ThiS is a small bacterial sulfur carrier protein used in thiamine biosynthesis. The site considered here runs across two of its strands, neighbouring loops and a short stretch of helix.

Target sequence: MNVRINGKEEALAEGLITIEKLVQDKGLIPERIVVEVNLEVISRENWSKVNLRDDDQIEIVSFVGGG

Starting minibinder, 85 residues: LEAIVEAVKENLGNPEEMIRKIKDIIRSEVKNLVEVSVTIKDNGDVAILFLTSTPLPEKLVKVEIDGYSVTYFSEDYLGYIAVRQ

The two are predicted to dock like this:
């Protein structure tokens, strides 16, 4: 399946990806990011409960800069 | 939030100045600030993250200011402001 992450199309394993798994797969620090799906903020406690679907718009907001 | 929207409105087309003004507002208004980051997305949306040294209440607020859709979200030590359109 394909989703958009921060404006880029990415192919994900079909049907069973949660936000929690996506964050883990990208090696992101949960305490330093916010995730939105289709313009809706998903709190960290709900990341394991929200399944991603084909064509979802995912925004992962993280601190920028090399520091 | 209104000051953030004003900084966005005043600096359309000048992303470096917009970012600087937003960071200054966050530094002046957020107590116990540890870190702030501002990103302007390709579509013009603005995303602001900040960390504090004391916990923030868990909160989600969505408002419209001057035609902009503004989201404020906080949980634990993390704060987030999104300004769209």
């Amino acid at each position: 399946m394909n989703v958009r992450i921060n404006g880029k199309e990415e192919a994900l394993a079909e049907g069973l990806i949660t936000i929690e798994k996506l964050v883990q797969d990208k090696g992101l620090i949960p305490e330093r990011i916010v995730v939105e799906v289709n313009l809706e903020v998903i709190s960290r406690e709900n990341w394991s409960k929200v399944n991603l679907r084909d064509d979802d718009q995912i925004e992962i907001v993280s601190f920028v800069g090399g520091g | 939030l209104e000051a953030i929207v004003e900084a966005v409105k005043e600096n359309l087309g000048n992303p470096e100045e917009m970012i600087r003004k937003i960071k200054d507002i966050i530094r002046s208004e957020v107590k116990n600030l540890v870190e702030v980051s501002v990103t302007i997305k390709d579509n013009g949306d603005v995303a602001i993250l900040f960390l504090t040294s004391t916990p923030l209440p868990e909160k989600l607020v969505k408002v419209e200011i001057d035609g902009y859709s503004v989201t404020y979200f906080s949980e634990d030590y993390l704060g987030y402001i999104a300004v769209r359109q």

The structures and binding effects below may be plausible, but all are computed rather than measured. Each variant is made from, and compared with, the best design so far, called the baseline.

## Variant 1: K41S and F50W

Problem: On binder strand 1, K41 forms a salt bridge with target E59. On strand 2, F50 grazes target F63. What do K41S and F50W do?

Solution: The prediction is about level, so the baseline stays. S41 gives up the bridge and W50 remains peripheral, suggesting that this bridge is dispensable.

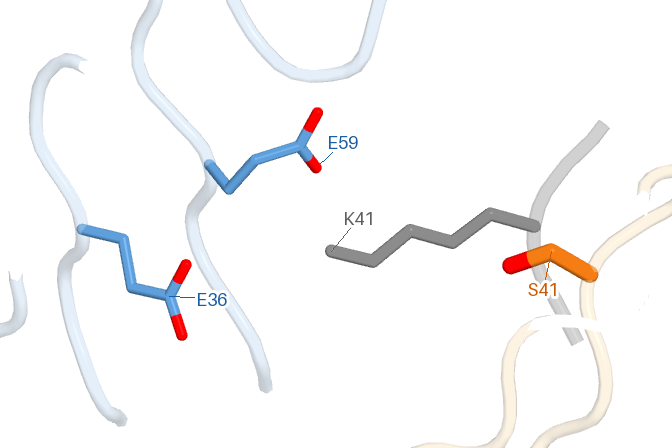
K41S near target E36 and E59, with the old side chain gray, the new one orange and target residues blue. Only one of the repeated predictions is pictured each time, with dashes for its possible hydrogen bonds; a bond that most other predictions lack is treated as absent in the text.

## Variant 2: N43D and F50W

Problem: Binder loop residue N43 has no lasting target contact. What if N43D accompanies F50W at the fringe of the site?

Solution: Predicted binding hardly moves, and neither substitution is kept. D43 stays out of contact, while the larger W50 ring only brushes target F63.

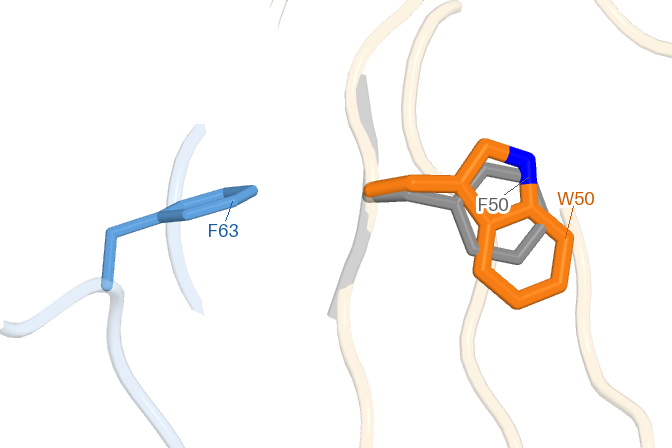
F50W beside target F63.

## Variant 3: K41W and D76H

Problem: Binder K41 pairs with target E59, and binder loop residue D76 with target R44. How do K41W and D76H fare?

Solution: The variant roughly ties in the prediction and is set aside. W41 rests against target V61 and H76 against R44, so new packing may offset the lost salt bridges.

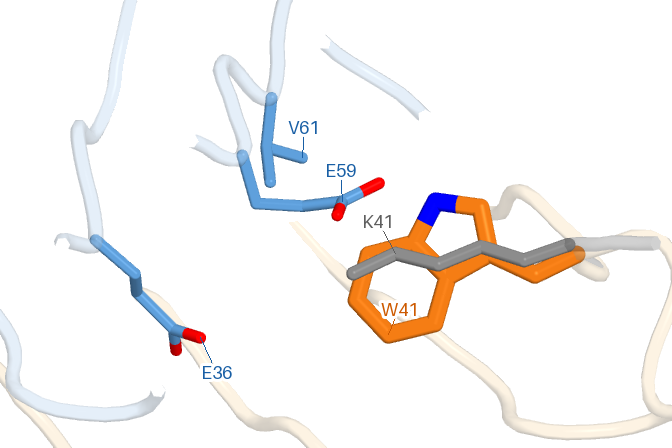
K41W with target E36, E59 and V61.

## Variant 4: V36E and L49F

Problem: Binder L49, on strand 2, nestles among target V34, V61, S62 and F63. V36, on strand 1, skims F63. What follows from V36E and L49F?

Solution: The modelled interface deteriorates. F49 keeps the same partners, but binder L78 loses target V34 and F63, and binder E35 loses its bridge to target R32. The ring may crowd its neighbours, though E36, still barely in contact, could also contribute.

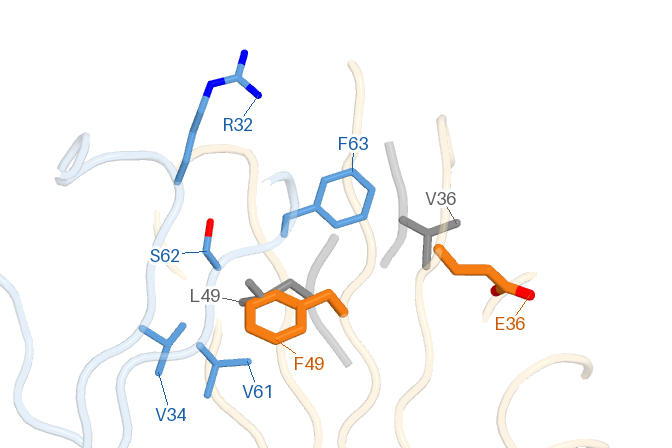
L49F and V36E with target R32, V34, V61, S62 and F63.

## Variant 5: L49N and R84H

Problem: On binder strand 5, R84 bridges to target E36 and touches target L39. What happens when R84H joins L49N, in leucine's largely hydrophobic patch?

Solution: This variant is predicted to bind more weakly. N49 retains only target F63, and H84 has no steady partner. A polar amide probably suits the patch poorly, but either substitution could be responsible.

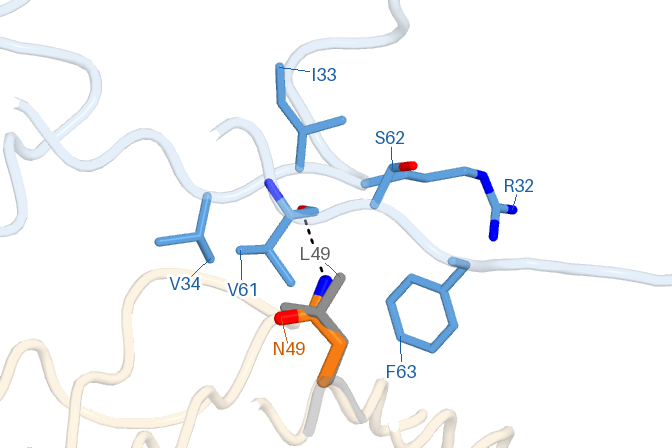
L49N facing target V34, V61, S62 and F63.

## Variant 6: L51K and R84Q

Problem: Binder L51, on strand 2, lies against target F63. What comes of L51K together with R84Q, at the bridge to target E36?

Solution: The prediction is essentially unchanged, and the baseline stands. K51 still touches F63, probably through its hydrocarbon stem, despite the nearby positive charge of target R32. Q84 scarcely reaches E36 or L39, suggesting that R84 is not essential.

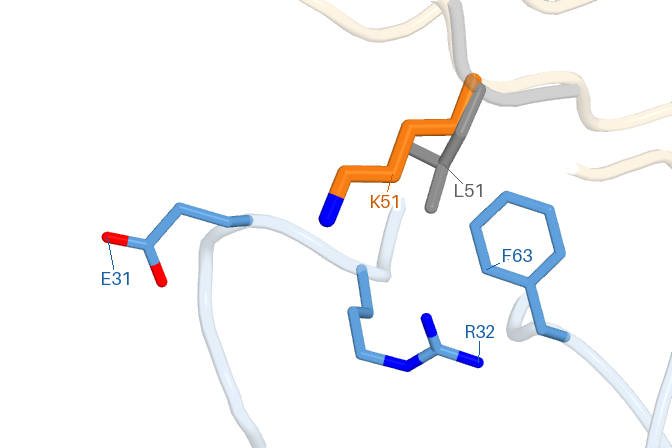
L51K near target E31, R32 and F63.

## Variant 7: F50W and F73H

Problem: On binder strand 4, F73 covers target V34, V41 and S43. How does F73H do alongside the peripheral F50W?

Solution: There is no clear predicted change, so neither is adopted. H73 holds only V41 and W50 still grazes target F63. The full reach of phenylalanine seems unnecessary here.

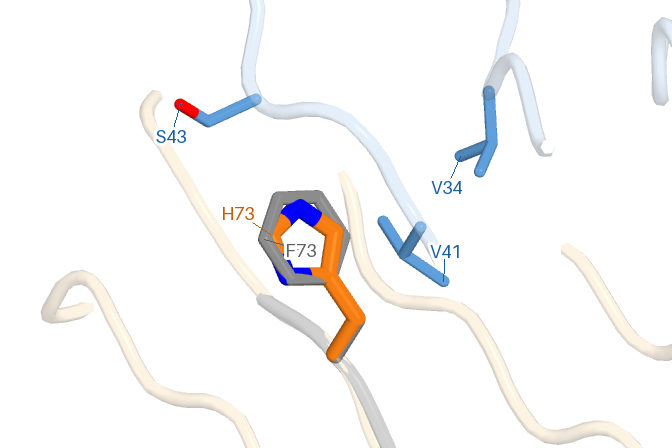
F73H with target V34, V41 and S43.

## Variant 8: F50Y and F73L

Problem: What if those same binder phenylalanines, one skimming target F63 and one covering V34, V41 and S43, undergo F50Y and F73L?

Solution: The prediction is again a draw, leaving the baseline in place. Y50 stays marginal, L73 keeps V34 and V41, and binder T71 picks up V41. Leucine apparently supplies enough hydrophobic surface.

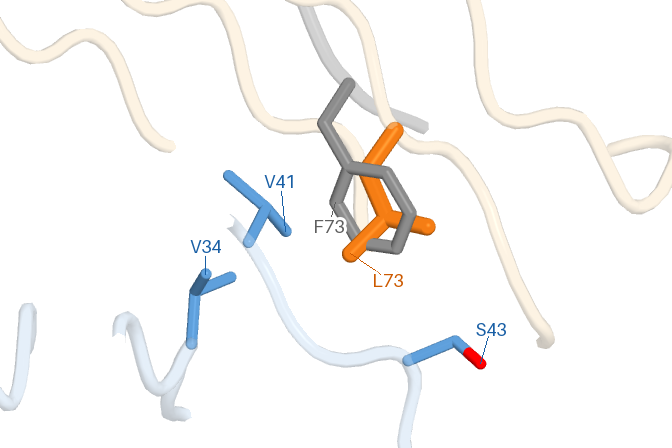
F73L with target V34, V41 and S43.

## Variant 9: F50W and A82R

Problem: Binder A82, on strand 5, barely reaches target E36, much as F50 barely reaches target F63. What is the effect of F50W with A82R?

Solution: The modelled interface improves, and both substitutions enter the baseline. R82 lies along E36 and takes over its salt bridge from binder R84, while binder K62 gains a bridge to target E40. W50 remains marginal. A long, positive side chain meeting an acidic patch is the likelier explanation, though A82R is never tested alone.

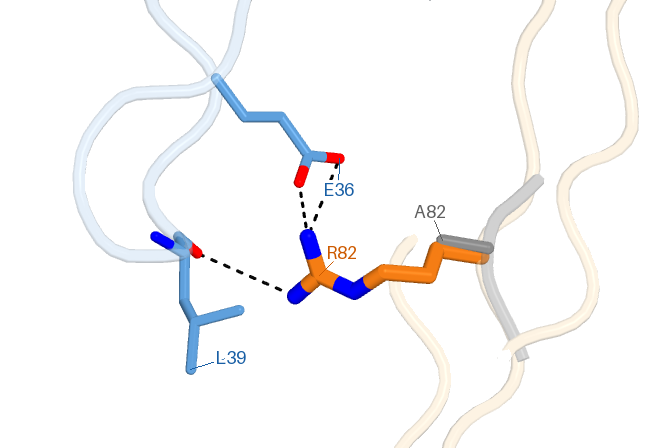
A82R beside target E36 and L39.

## Variant 10: W50D and K62Y

Problem: Binder W50 brushes target F63, and K62, on strand 3, now pairs with target E40. Where do W50D and K62Y lead?

Solution: The predicted loss is large, and the binder cannot be placed reliably enough to read its contacts. Aspartate may destabilize strand 2, and tyrosine cannot replace lysine's charge, but both explanations are conjecture.

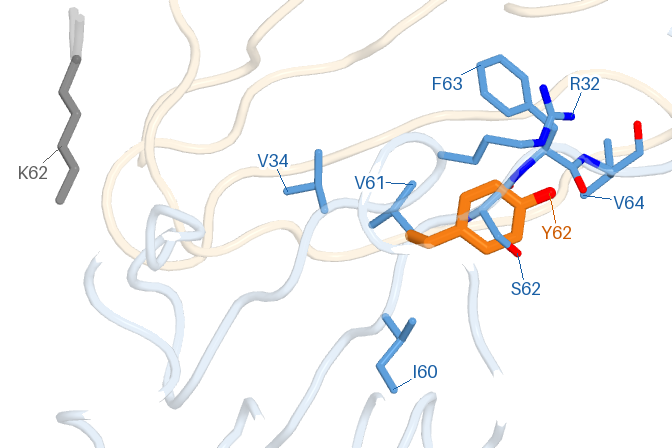
K62Y overlaid on the baseline's pose, with target residues including R32, V34, V61 and F63.

## Variant 11: T39I and N43D

Problem: On binder strand 1, T39 makes glancing contact with target V64, while N43 has no regular partner. What do T39I and N43D bring?

Solution: Predicted binding stays about the same, and neither is retained. I39 settles against V64 and D43 remains unengaged. Binder F73 and L78 lose target V34 and I33 respectively, perhaps cancelling the added packing.

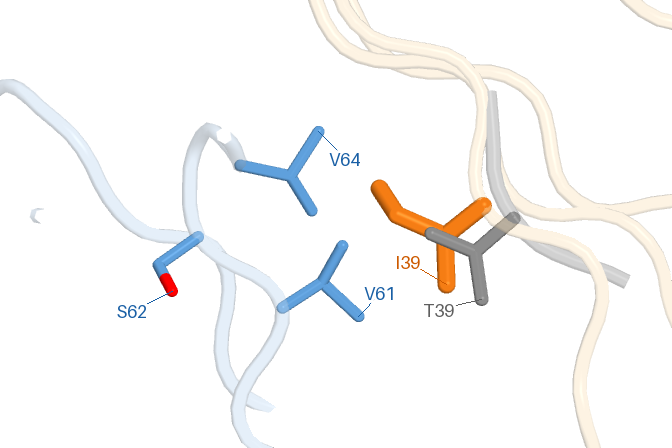
T39I near target V61, S62 and V64.

## Variant 12: L1M and T39I

Problem: L1, at the binder's N terminus, has no steady target contact. What if L1M accompanies T39I, next to target V64?

Solution: This variant comes out far ahead in the prediction and becomes the baseline. I39 again meets V64, a sensible hydrophobic match, while M1 makes no lasting contact. Binder F73 does not lose a contact as it does in variant 11, but the contacts do not explain so large a difference, and neither substitution earns sole credit.

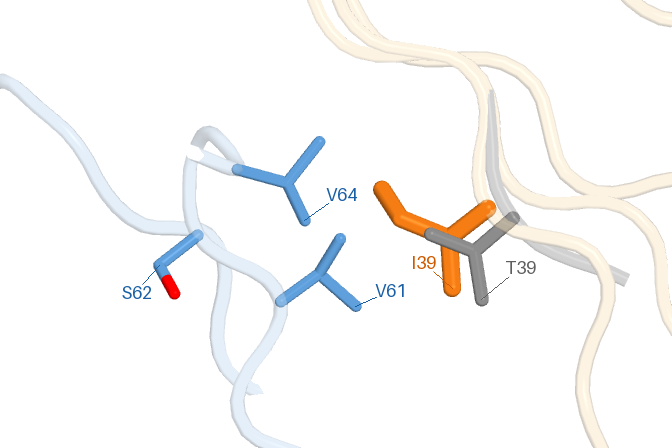
T39I with target V61, S62 and V64.

## Variant 13: L49W and E75D

Problem: Binder E75, on strand 4, touches target S43 and R44 and hydrogen bonds to the R44 backbone. How does E75D fare with L49W, in the patch around target V34 and F63?

Solution: The modelled interface deteriorates sharply. W49 loses V34, and D75 only grazes S43. Binder E35, S37 and I39 all lose contacts too. Tryptophan may push strand 1 away, while aspartate may be too short to reach R44.

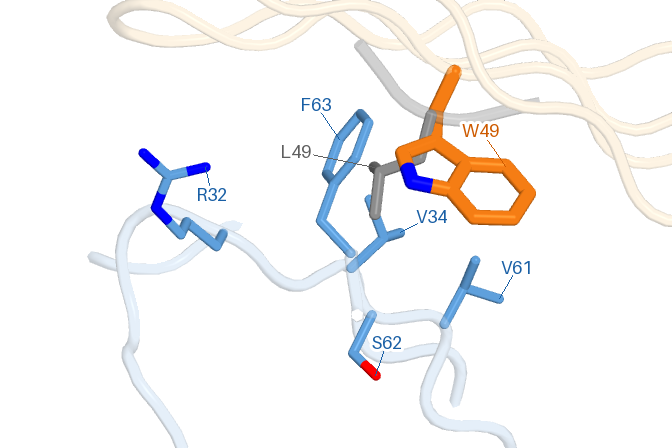
L49W among target R32, V34, V61, S62 and F63.

## Variant 14: L51K and F73V

Problem: In this baseline, binder L51 touches target F63, and binder F73 touches target V41 and S43. What results from L51K and F73V?

Solution: The pair comes out behind in the prediction. K51 keeps F63 but sits near the like-charged target R32, V73 holds only V41, and binder L78 loses target V34. Since L51K is tolerated in variant 6, valine's short reach is a plausible cause, although the baseline has since changed.

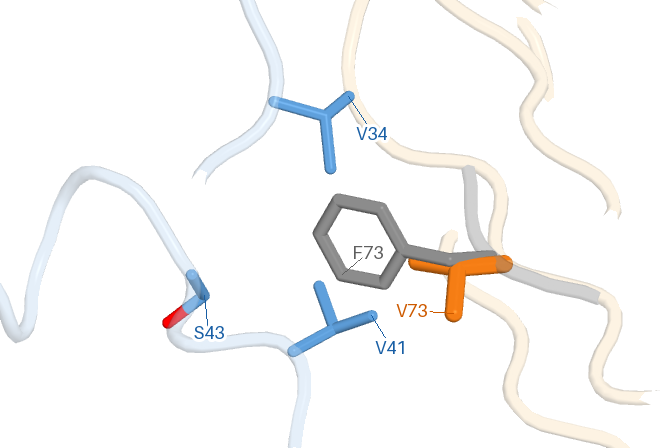
F73V with target V34, V41 and S43.

## Variant 15: E35W and K62I

Problem: Binder E35, on strand 1, bridges to target R32 and touches F63, while binder K62 pairs with target E40. What do E35W and K62I do?

Solution: The result is a predicted loss. W35 contacts target F63 and G66, I62 has no steady partner, and binder L49 slips off target V34. The new packing probably fails to repay the missing salt bridges.

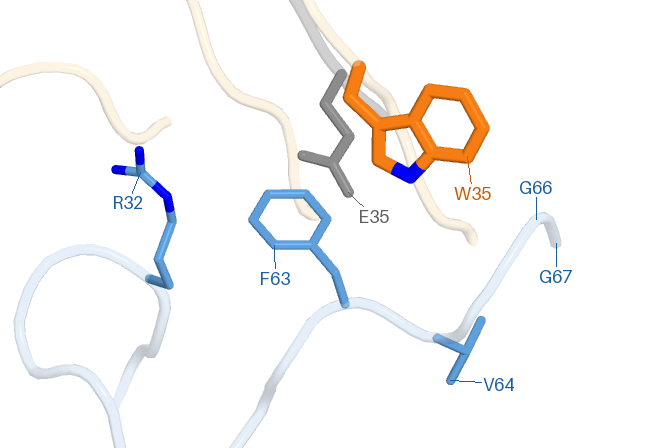
E35W near target R32, F63, V64, G66 and G67.

## Variant 16: E35S and S37W

Problem: Binder S37, on strand 1, touches target F63 and hydrogen bonds to the backbone of target V64. What happens when S37W joins E35S, at the bridge to target R32?

Solution: The variant is predicted to bind much more weakly. S35 loses the bridge, W37 keeps F63 without the hydrogen bond, and binder I39 parts from V64. Bulk replacing a small hydrogen bonding group may disrupt this edge, though the two effects cannot be separated.

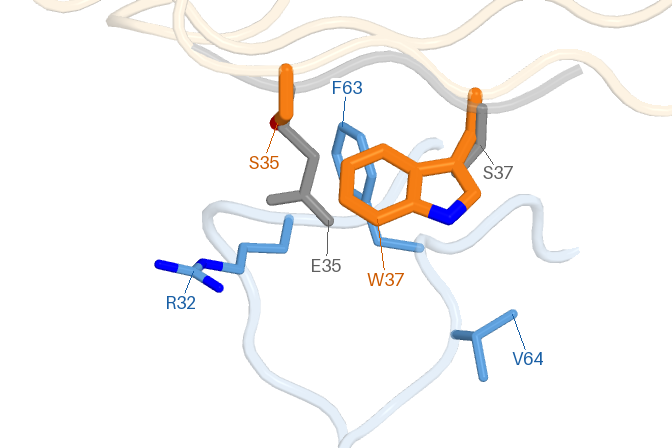
S37W and E35S with target R32, F63 and V64.

## What the target wants

The best design is variant 12, which carries L1M, T39I, F50W and A82R. It comes out far ahead of the start in the prediction, with a confidently modelled interface.

Final sequence: MEAIVEAVKENLGNPEEMIRKIKDIIRSEVKNLVEVSVIIKDNGDVAILWLTSTPLPEKLVKVEIDGYSVTYFSEDYLGYIRVRQ

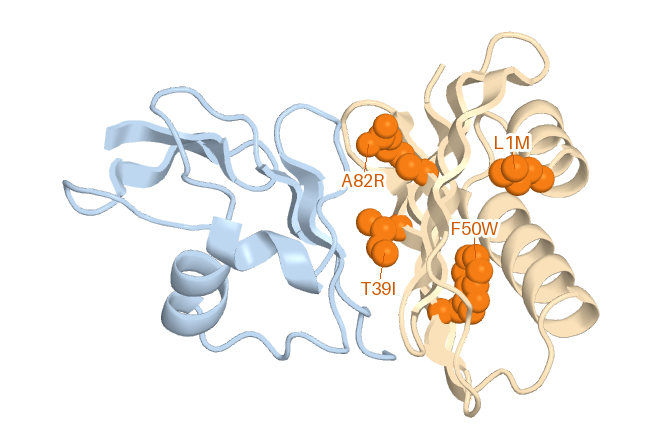
The final complex, with the target pale blue, the binder pale orange and side chains that differ from the start as orange spheres.

The predictions favor a binder sheet with a hydrophobic centre. Binder L49, L51, L78 and Y80 together cover target V34, V41, V61 and F63, and binder I39 extends the packing to target V64. Leucine looks best at position 49, since variants with aromatic or polar replacements all fall behind, albeit with a second substitution each.

Around that centre, they favor complementary charges, with binder E35, K62 and R82 facing target R32, E40 and E36 respectively. They also favor backbone hydrogen bonds, from a small S37 to target V64 and from a long E75 to target R44.

Binder positions 41, 43, 76 and 84 appear forgiving, position 50 accepts other aromatic rings, and position 73 accepts leucine or histidine. On the evidence of paired substitutions, the predictions argue against extra bulk at 37 or 49, shortening to V73 or D75, acidic residues at 36 or 50, and removing the charges at 35 and 62.